A glutamate in a surface loop was the most distinctive residue of this site on the target, a DUF1643 domain-containing protein from the Cyanobacteriota/Melainabacteria group. It lay beside an exposed strand, and several residues of the starting 67-residue minibinder gathered around it. Nothing was assayed: all structures and effects on binding were predicted by a model.

Target sequence: MESGAIFNRTRRYRYKLWRKWDKQKPQVVFLMLNPSKADAEKNDQTIRTCIGMATRFGFGSLEVVNLFALCATYPKELRQARDPVGKLNDEYILESVSSAEQVILAWGNHGELLGRSAEVLDLISGYDQKLLCLGATKRAQPRHPLYTPTDRILRPYSSCVDELRKLCL

Starting binder: MSLLERVKRIVERLERSGRYRILRVEAIPSSSSSSGSVLIIVIFKRRDEEIYIYINNSSRRNLFDDE

Folding the sequences together gives this model.
């Protein structure tokens, strides 16, 4: 069984985290808001929840990438930081999404901070067929795992959010 | 396959991509294990940034810790 993470030198930015528990099952990518306390050795509540969900959905490993790579507990820290995204973060997002069979979008309402969710959706626009979610919030954002009922199933991202809002442009 | 061989394959793949230059490899005792397992740290240069790749074959307990 393998686990790991990719950080910058100061550990202020986590670009990727992974957990592998069953080599015979497929891998899933979670694309969430930002890292908090988990690292190569330690899970936090979010990562434990993601492992449980991924196991229930039939996956044997996960990768985590984030809209913002800055390690922070509260969204206000993202607003206050000079560079909450991180210099390499778009490259790591694209690498994980392009290589994955399935990607669960799960950044919640705070994903709209600094227009970031829209930027990342543009970055990964060639991969729409891989995009899933746990449900949508009232603001049409993909639900975060900690705020999702345990009986939720995976759905295509397009069905989880109202893409028709774009037609009012 | 040993942890060392797994690390070698990761390093070779990353360097072959042309986007990474290896700086060093470190091994430290795993903080979460009483078995004497090690945490492998691969330090790369990517663009103008140093990146730290932490690799651990943690016990199943660490992976599925109680909440």
């Amino acid at each position: 069984m393998e686990s790991g993470a990719i950080f910058n030198r100061t550990r202020r930015y986590r670009y990727k985290l992974w957990r592998k528990w069953d080599k015979q099952k497929p891998q899933v990518v979670f694309l969430m808001l930002n890292p908090s306390k988990a690292d190569a050795e330690k899970n936090d509540q979010t990562i434990r929840t993601c492992i449980g969900m991924a196991t229930r959905f039939g996956f044997g490993s996960l990768e985590v990438v984030n809209l913002f790579a800055l390690c922070a507990t509260y969204p206000k820290e993202l607003r206050q930081a000079r560079d909450p995204v991180g210099k390499l973060n778009d490259e790591y997002i694209l690498e994980s999404v392009s290589s994955a069979e399935q990607v669960i979008l799960a950044w919640g309402n705070h994903g709209e901070l600094l227009g970031r969710s829209a930027e990342v959706l543009d970055l990964i626009s060639g991969y729409d067929q891989k995009l899933l979610c746990l449900g949508a919030t009232k603001r049409a954002q993909p639900r975060h795992p900690l705020y999702t009922p345990t009986d939720r199933i995976l759905r295509p991202y397009s069905s989880c959010v109202d893409e028709l809002r774009k037609l009012c442009l | 396959m040993s942890l060392l061989e797994r690390v070698k394959r990761i390093v070779e793949r990353l360097e072959r991509s042309g986007r990474y230059r290896i700086l060093r490899v470190e091994a430290i005792p795993s903080s979460s294990s009483s078995s004497g397992s090690v945490l492998i740290i691969v330090i790369f240069k990517r663009r103008d940034e140093e990146i730290y790749i932490y690799i651990n074959n943690s016990s199943r307990r660490n992976l599925f810790d109680d909440e």

That glutamate, E41, was met by binder S30, S31, L39 and N56. The binder's third strand paired with target S3, A5 and F7, while its R46, R47 and E49 faced a patch formed by target K87, L88, E91 and E95. Each variant was compared with the parent sequence, the best design up to that point.

The first variant combined Y52D, L63R and F64L. Y52 had paired with the backbone of target F7 and lain against R9, while L63 had covered target M1 and W21, and F64 target I51. Modelled in complex, the variant was seemingly a weaker binder. D52 added a salt bridge to target R9, but R63 and L64 found no lasting partners, so lost hydrophobic contact may have outweighed the new charge pair.

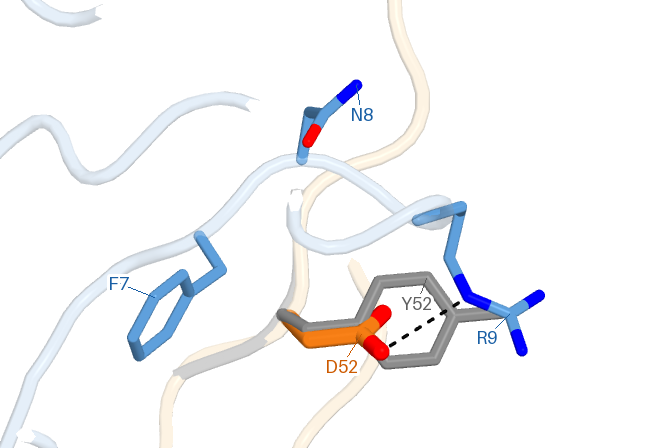
Y52D beside target F7, N8 and R9, with the old side chain gray, the new one orange and target residues blue. These views use one predicted model apiece and draw its polar contacts as dashes; the discussion ignores those that don't recur across predictions.

L39F and E50R changed residues that had rested on target E41 and R9, respectively. With both in place, the binder was predicted to fall far short of the parent sequence. F39 still met E41, but R50 only grazed target N8 and R9. Bringing one arginine up to another was a plausible cost.

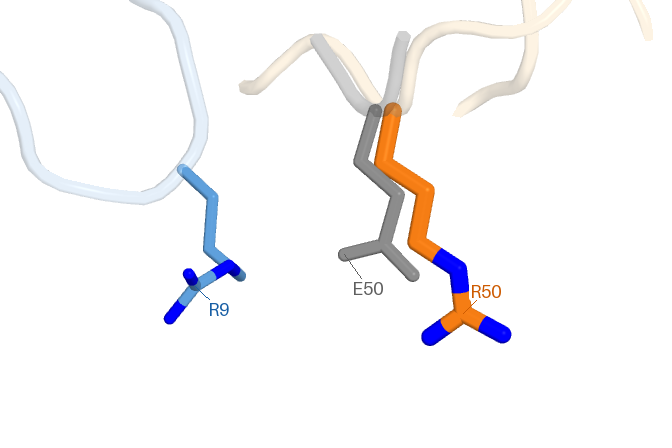
E50R beside target R9.

I51V, Y52H and N56M came together. Binder I51 had touched target L88, Y52 had engaged F7 and R9, and N56 had hydrogen-bonded to S3 while contacting E41. The model suggested higher affinity than before, and this became the parent sequence. V51 made only light contacts, H52 and M56 preserved the strand pairing, and binder E50 gained a backbone hydrogen bond to target R9. Longer pairing may have helped, although no single mutation could be credited.

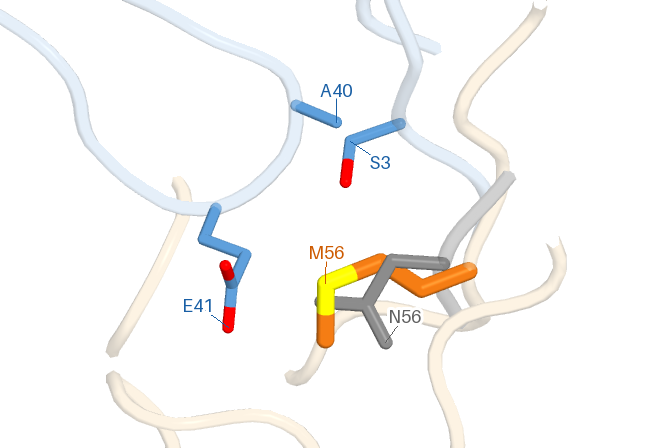
N56M beside target S3, A40 and E41.

L39Y and E49K altered the leucine against target E41 and a glutamate that had contacted target L88 and formed a salt bridge with K87. The variant was predicted to be a far worse binder than the parent sequence. It could not be placed reliably on the target, leaving repulsion between K49 and K87 as a conjecture.

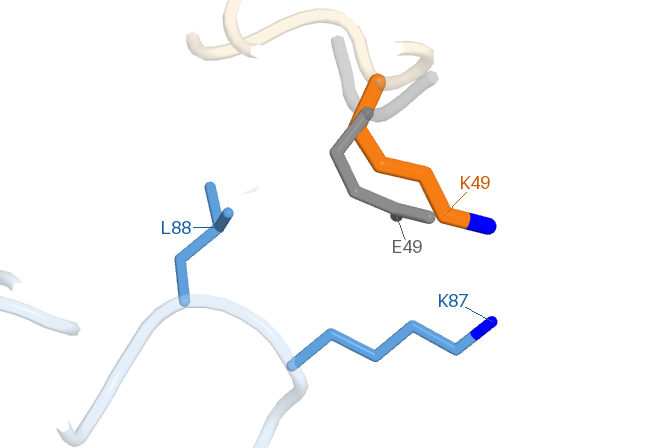
E49K beside target K87 and L88.

Y54I was paired with N57Q. Y54 had bonded to the backbone of target A5, lain against F7 and R11, and hydrogen-bonded to R11; N57 had merely brushed target M1 and E2. The computed result was much weaker binding. I54 kept the pairing and packing but, lacking a hydroxyl, lost the bond to R11. That loss seemed likelier to matter than the change to Q57, which remained peripheral.

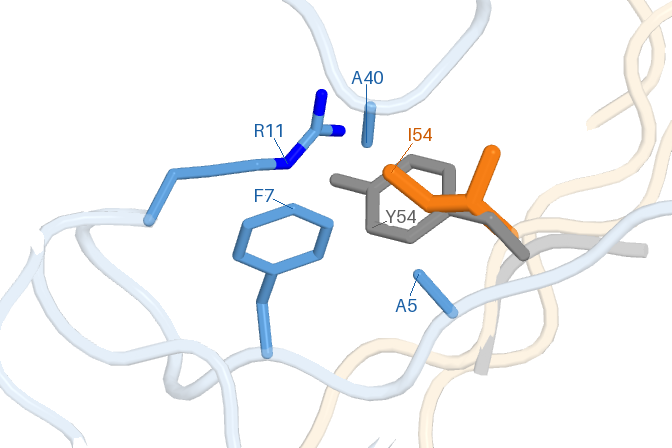
Y54I beside target A5, F7, R11 and A40.

E49M and S59Q replaced the partner of target K87 and L88 and a serine in slight contact with target M1. In the modelled complex, this variant appeared to bind more weakly. M49 still lay against both residues but could form no salt bridge, and Q59 had no persistent contact. Packing alone was apparently a poor substitute for the carboxylate.

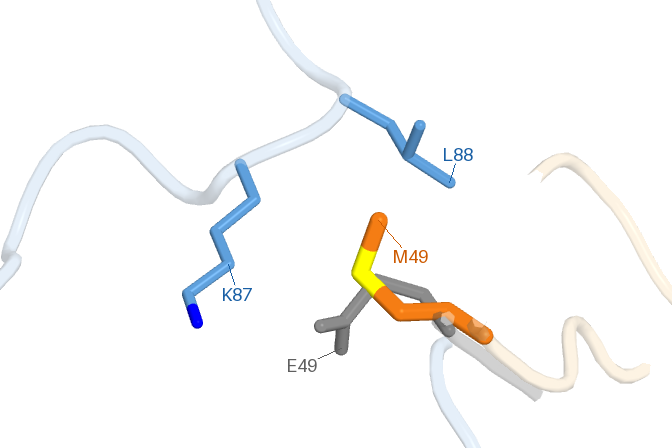
E49M beside target K87 and L88.

The next variant carried R47E, M56V and S58K. R47 had bonded to the backbone of target K87, covered L88 and formed a salt bridge with E91; M56 had engaged target S3 and E41, and S58 the backbone of M1. With these mutations, the binder was expected to underperform the parent sequence. V56 and K58 kept those contacts, whereas E47 set a negative charge near target E91, the most evident liability.

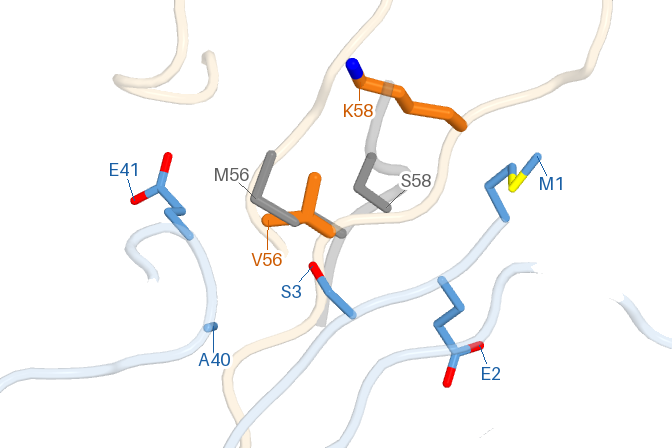
M56V and S58K beside target M1, E2, S3, A40 and E41.

R6Y, E50D and R60Q changed an arginine that had formed a salt bridge with target E2, the partner of target R9, and a residue resting on target M1. The model put affinity far lower than before. The binder shifted: Y6 hydrogen-bonded to E2, D50 paired with target K87 instead, Q60 disengaged, and S31 lost its bonds to target E41. The new contacts apparently could not compensate for this disruption.

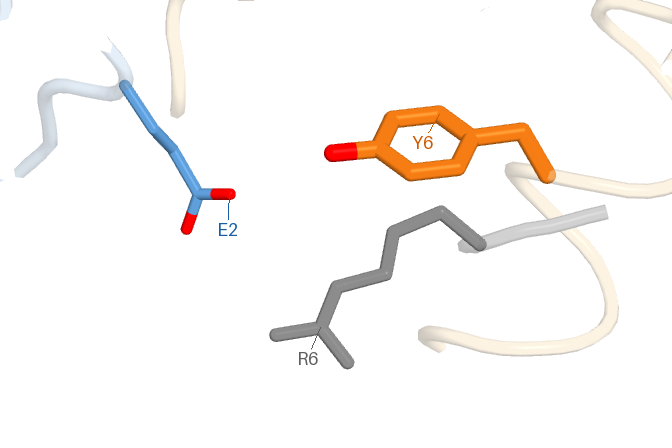
R6Y beside target E2, with the old binder laid onto the new pose.

R6K and M56W altered the partner of target E2 and the methionine at target S3 and E41. This variant was computed to be a much poorer binder than the parent sequence. K6 kept its charge but lost the salt bridge and lay near target K23. W56 rested on target S3 and G4, and binder S30 and S31 lost their bonds to E41, suggesting that the bulky ring may have crowded that region.

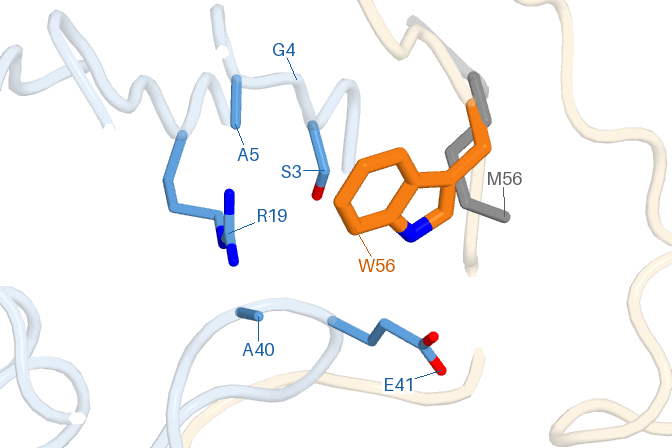
M56W beside target S3, G4, A5, R19, A40 and E41.

E49K returned with S58T and F64M, at positions that had contacted target K87 and L88, M1, and I51, respectively. The prediction was for far weaker binding. K49 only skimmed L88, T58 exchanged the backbone bond to M1 for a hydrogen bond to target E2, and M64 made no lasting contact. Losses at several separate points probably added up.

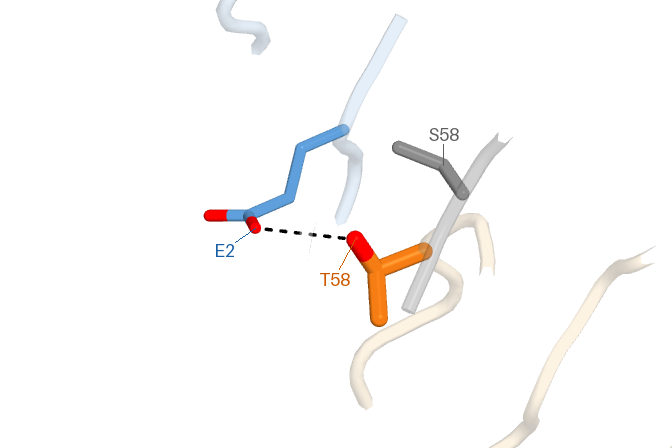
S58T beside target E2, with the old binder laid onto the new pose.

R6L and E50S replaced the charged residues facing target E2 and R9. Modelled with the target, the variant seemed a much weaker binder. L6 had no stable partner, S50 left R9 and just brushed target L88, and binder S31 lost its bonds to target E41. Contacts near both ends of the paired strand were gone, which may have loosened the whole interface.

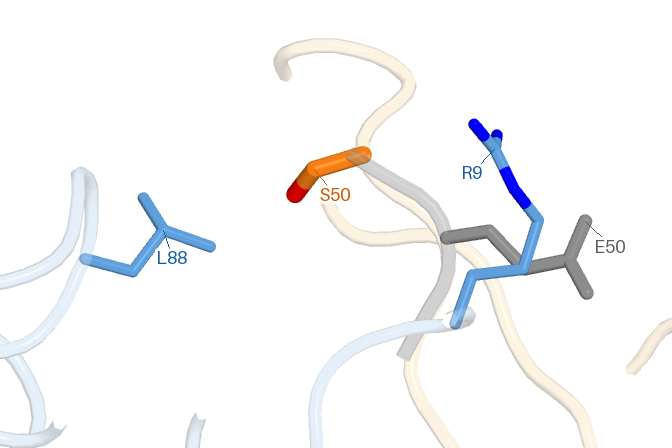
E50S beside target R9 and L88.

E50I and F64L changed the residues lying against target R9 and I51. With them in place, the binder was predicted to trail the parent sequence. I50 retained the packing and backbone bond at R9, and L64 touched target R48 and I51, although binder R60 left target M1. Losing a negative charge near R9 or an aromatic ring may have mattered, but the contacts gave no clear explanation.

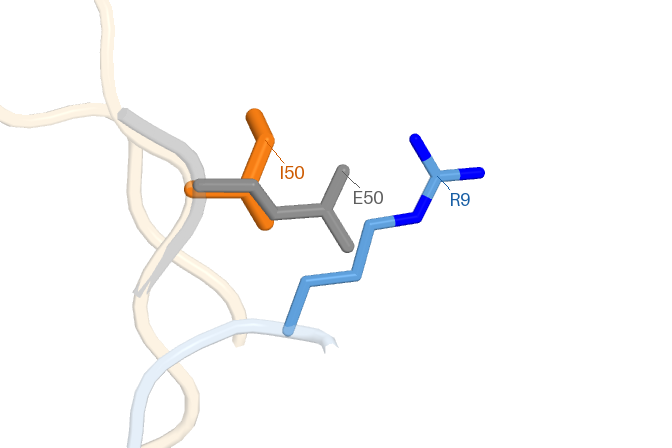
E50I beside target R9.

R6I, H52P and M56K altered the partners of target E2, of F7 and R9, and of S3 and E41. The model suggested a large drop in affinity. I6 disengaged, K56 kept the existing contacts, and P52 touched target F7, N8 and R9. P52 retained a backbone bond to F7, but proline has no amide hydrogen and suits strands poorly, which might explain why binder E50 lost its pairing with R9.

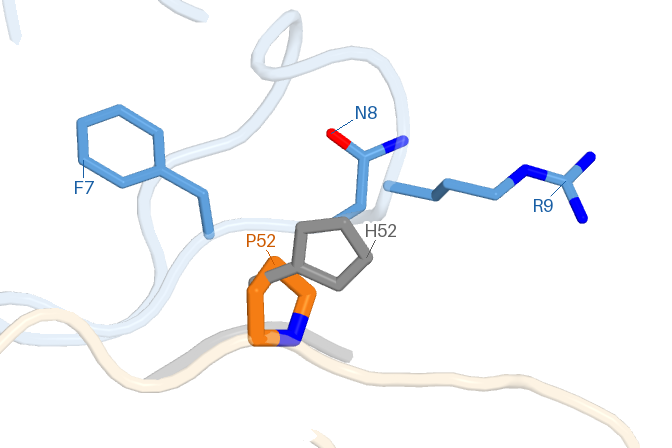
H52P beside target F7, N8 and R9.

E49F, H52E and N62Y came next. E49 had engaged target K87 and L88, H52 had met F7 and R9, and N62 had scarcely reached N43. The variant was expected to be a far worse binder than the parent sequence. F49 packed without a salt bridge, E52 gained one to target R11, and Y62 made no lasting contact. Binder S31 also lost its bonds to target E41, so the new charge pair apparently could not offset the losses.

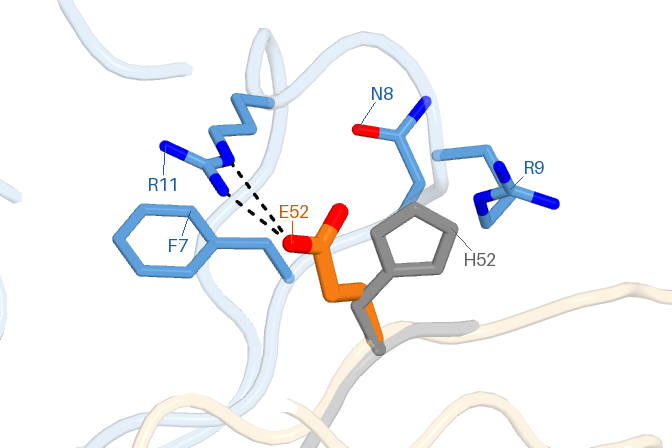
H52E beside target F7, N8, R9 and R11.

S32R and R47Y changed a serine whose backbone had bonded to target E41 and the arginine at target K87, L88 and E91. The computed outcome was stronger binding, and the variant became the parent sequence. R32 lay against E41, while Y47 covered L88 and hydrogen-bonded to E91. Tyrosine plausibly suited this mixed greasy and acidic patch, and arginine the acidic loop, but their contributions were not separated.

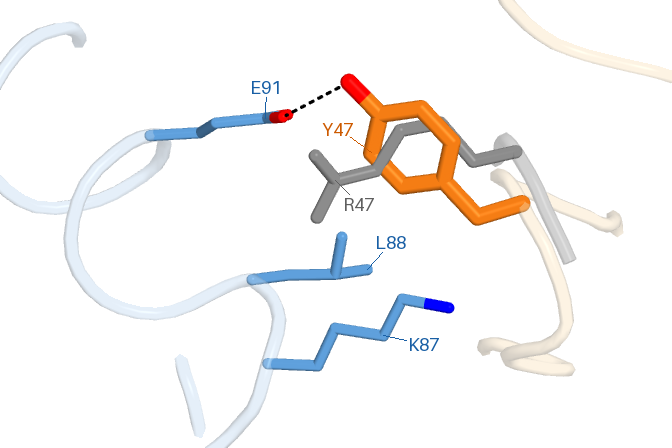
R47Y beside target K87, L88 and E91.

I53V was combined with S58K. I53 had packed against target I6 and W18, and S58 had hydrogen-bonded to target M1 and S3. In the modelled complex, the variant seemed a weaker binder. V53 kept both partners; K58 kept the bond to M1, lay on S3 and reached the backbone of target E41, which binder R32 no longer touched. The smaller valine may have filled its hydrophobic site less well.

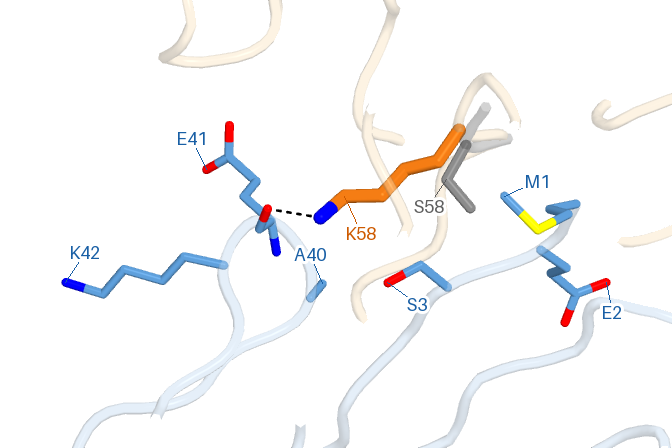
S58K beside target M1, E2, S3, A40, E41 and K42.

R13Q, S30Q and I55D replaced residues that had, respectively, grazed target E95, hydrogen-bonded to E41, and rested on E2 and W18. With all three in place, the binder was predicted to lag far behind the parent sequence. No dependable pose emerged to explain this, although an aspartate between an acidic residue and a tryptophan would be a likely mismatch.

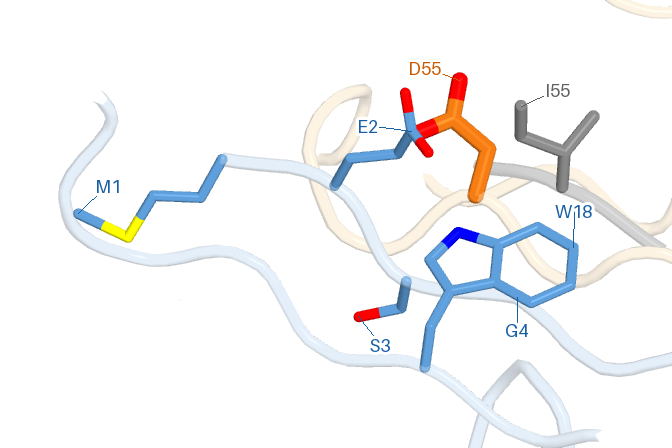
I55D beside target M1, E2, S3, G4 and W18, with the variant laid onto the earlier design's pose.

S58K was also tried with D65E. S58 had bonded to target M1 and S3, while D65 had no persistent partner. The model left affinity about where it was, and the parent sequence was retained. K58 again reached the backbone of target E41, and the backbone of E65 bonded to target N43. This hinted that I53V had caused the earlier decline, unless D65E was masking a cost of the lysine.

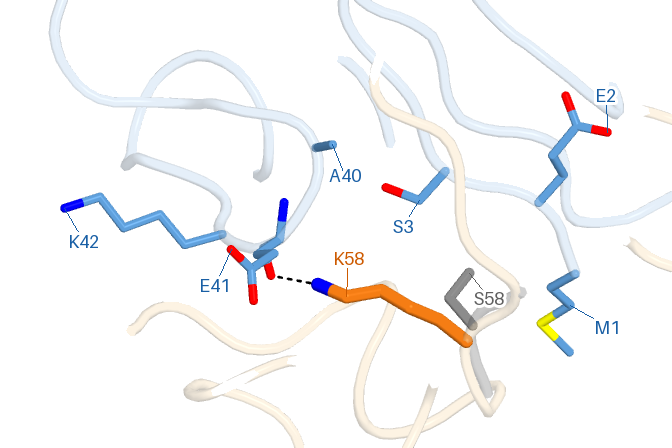
S58K beside target M1, E2, S3, A40, E41 and K42.

The best design carried S32R, R47Y, I51V, Y52H and N56M. Its interface was modelled with confidence, and it was predicted to bind far better than the starting binder.

Final binder: MSLLERVKRIVERLERSGRYRILRVEAIPSSRSSSGSVLIIVIFKRYDEEVHIYIMNSSRRNLFDDE

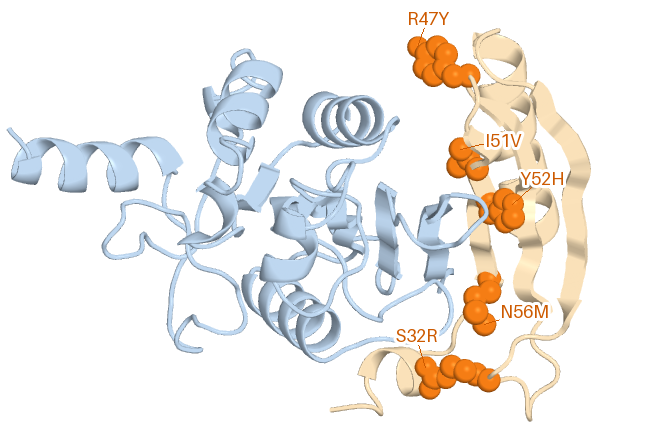
The final complex, with the target pale blue, the binder pale orange and side chains that differ from the start shown as orange spheres.

The predictions favored a binder whose strand paired with the target from M1 to R9, through binder positions 58, 56, 54, 52 and 50. Along it they favored glutamate at 50 and histidine at 52 beside target R9, tyrosine at 54 to cover target F7 and bond to R11, isoleucines at 53 and 55 against target W18, and methionine at 56 beside target E41. That glutamate was best surrounded by binder S30, S31, R32 and L39; loss of hydrogen bonding from S31 repeatedly accompanied large predicted declines.

On the flanks, the favored binder residues were arginine at 6 for target E2, arginine at 46 and tyrosine at 47 for target L88 and E91, and hydrophobic L63 and F64 for target M1, W21 and I51. Glutamate was also preferred at 49, although in the final design it bonded to target Y15 instead of K87. The predictions argued against like charges facing target R9, K87 or E91, proline within the paired strand, tryptophan at 56, and charged replacements for hydrophobic contacts. Because mutations always came in groups, each of these preferences remained an inference.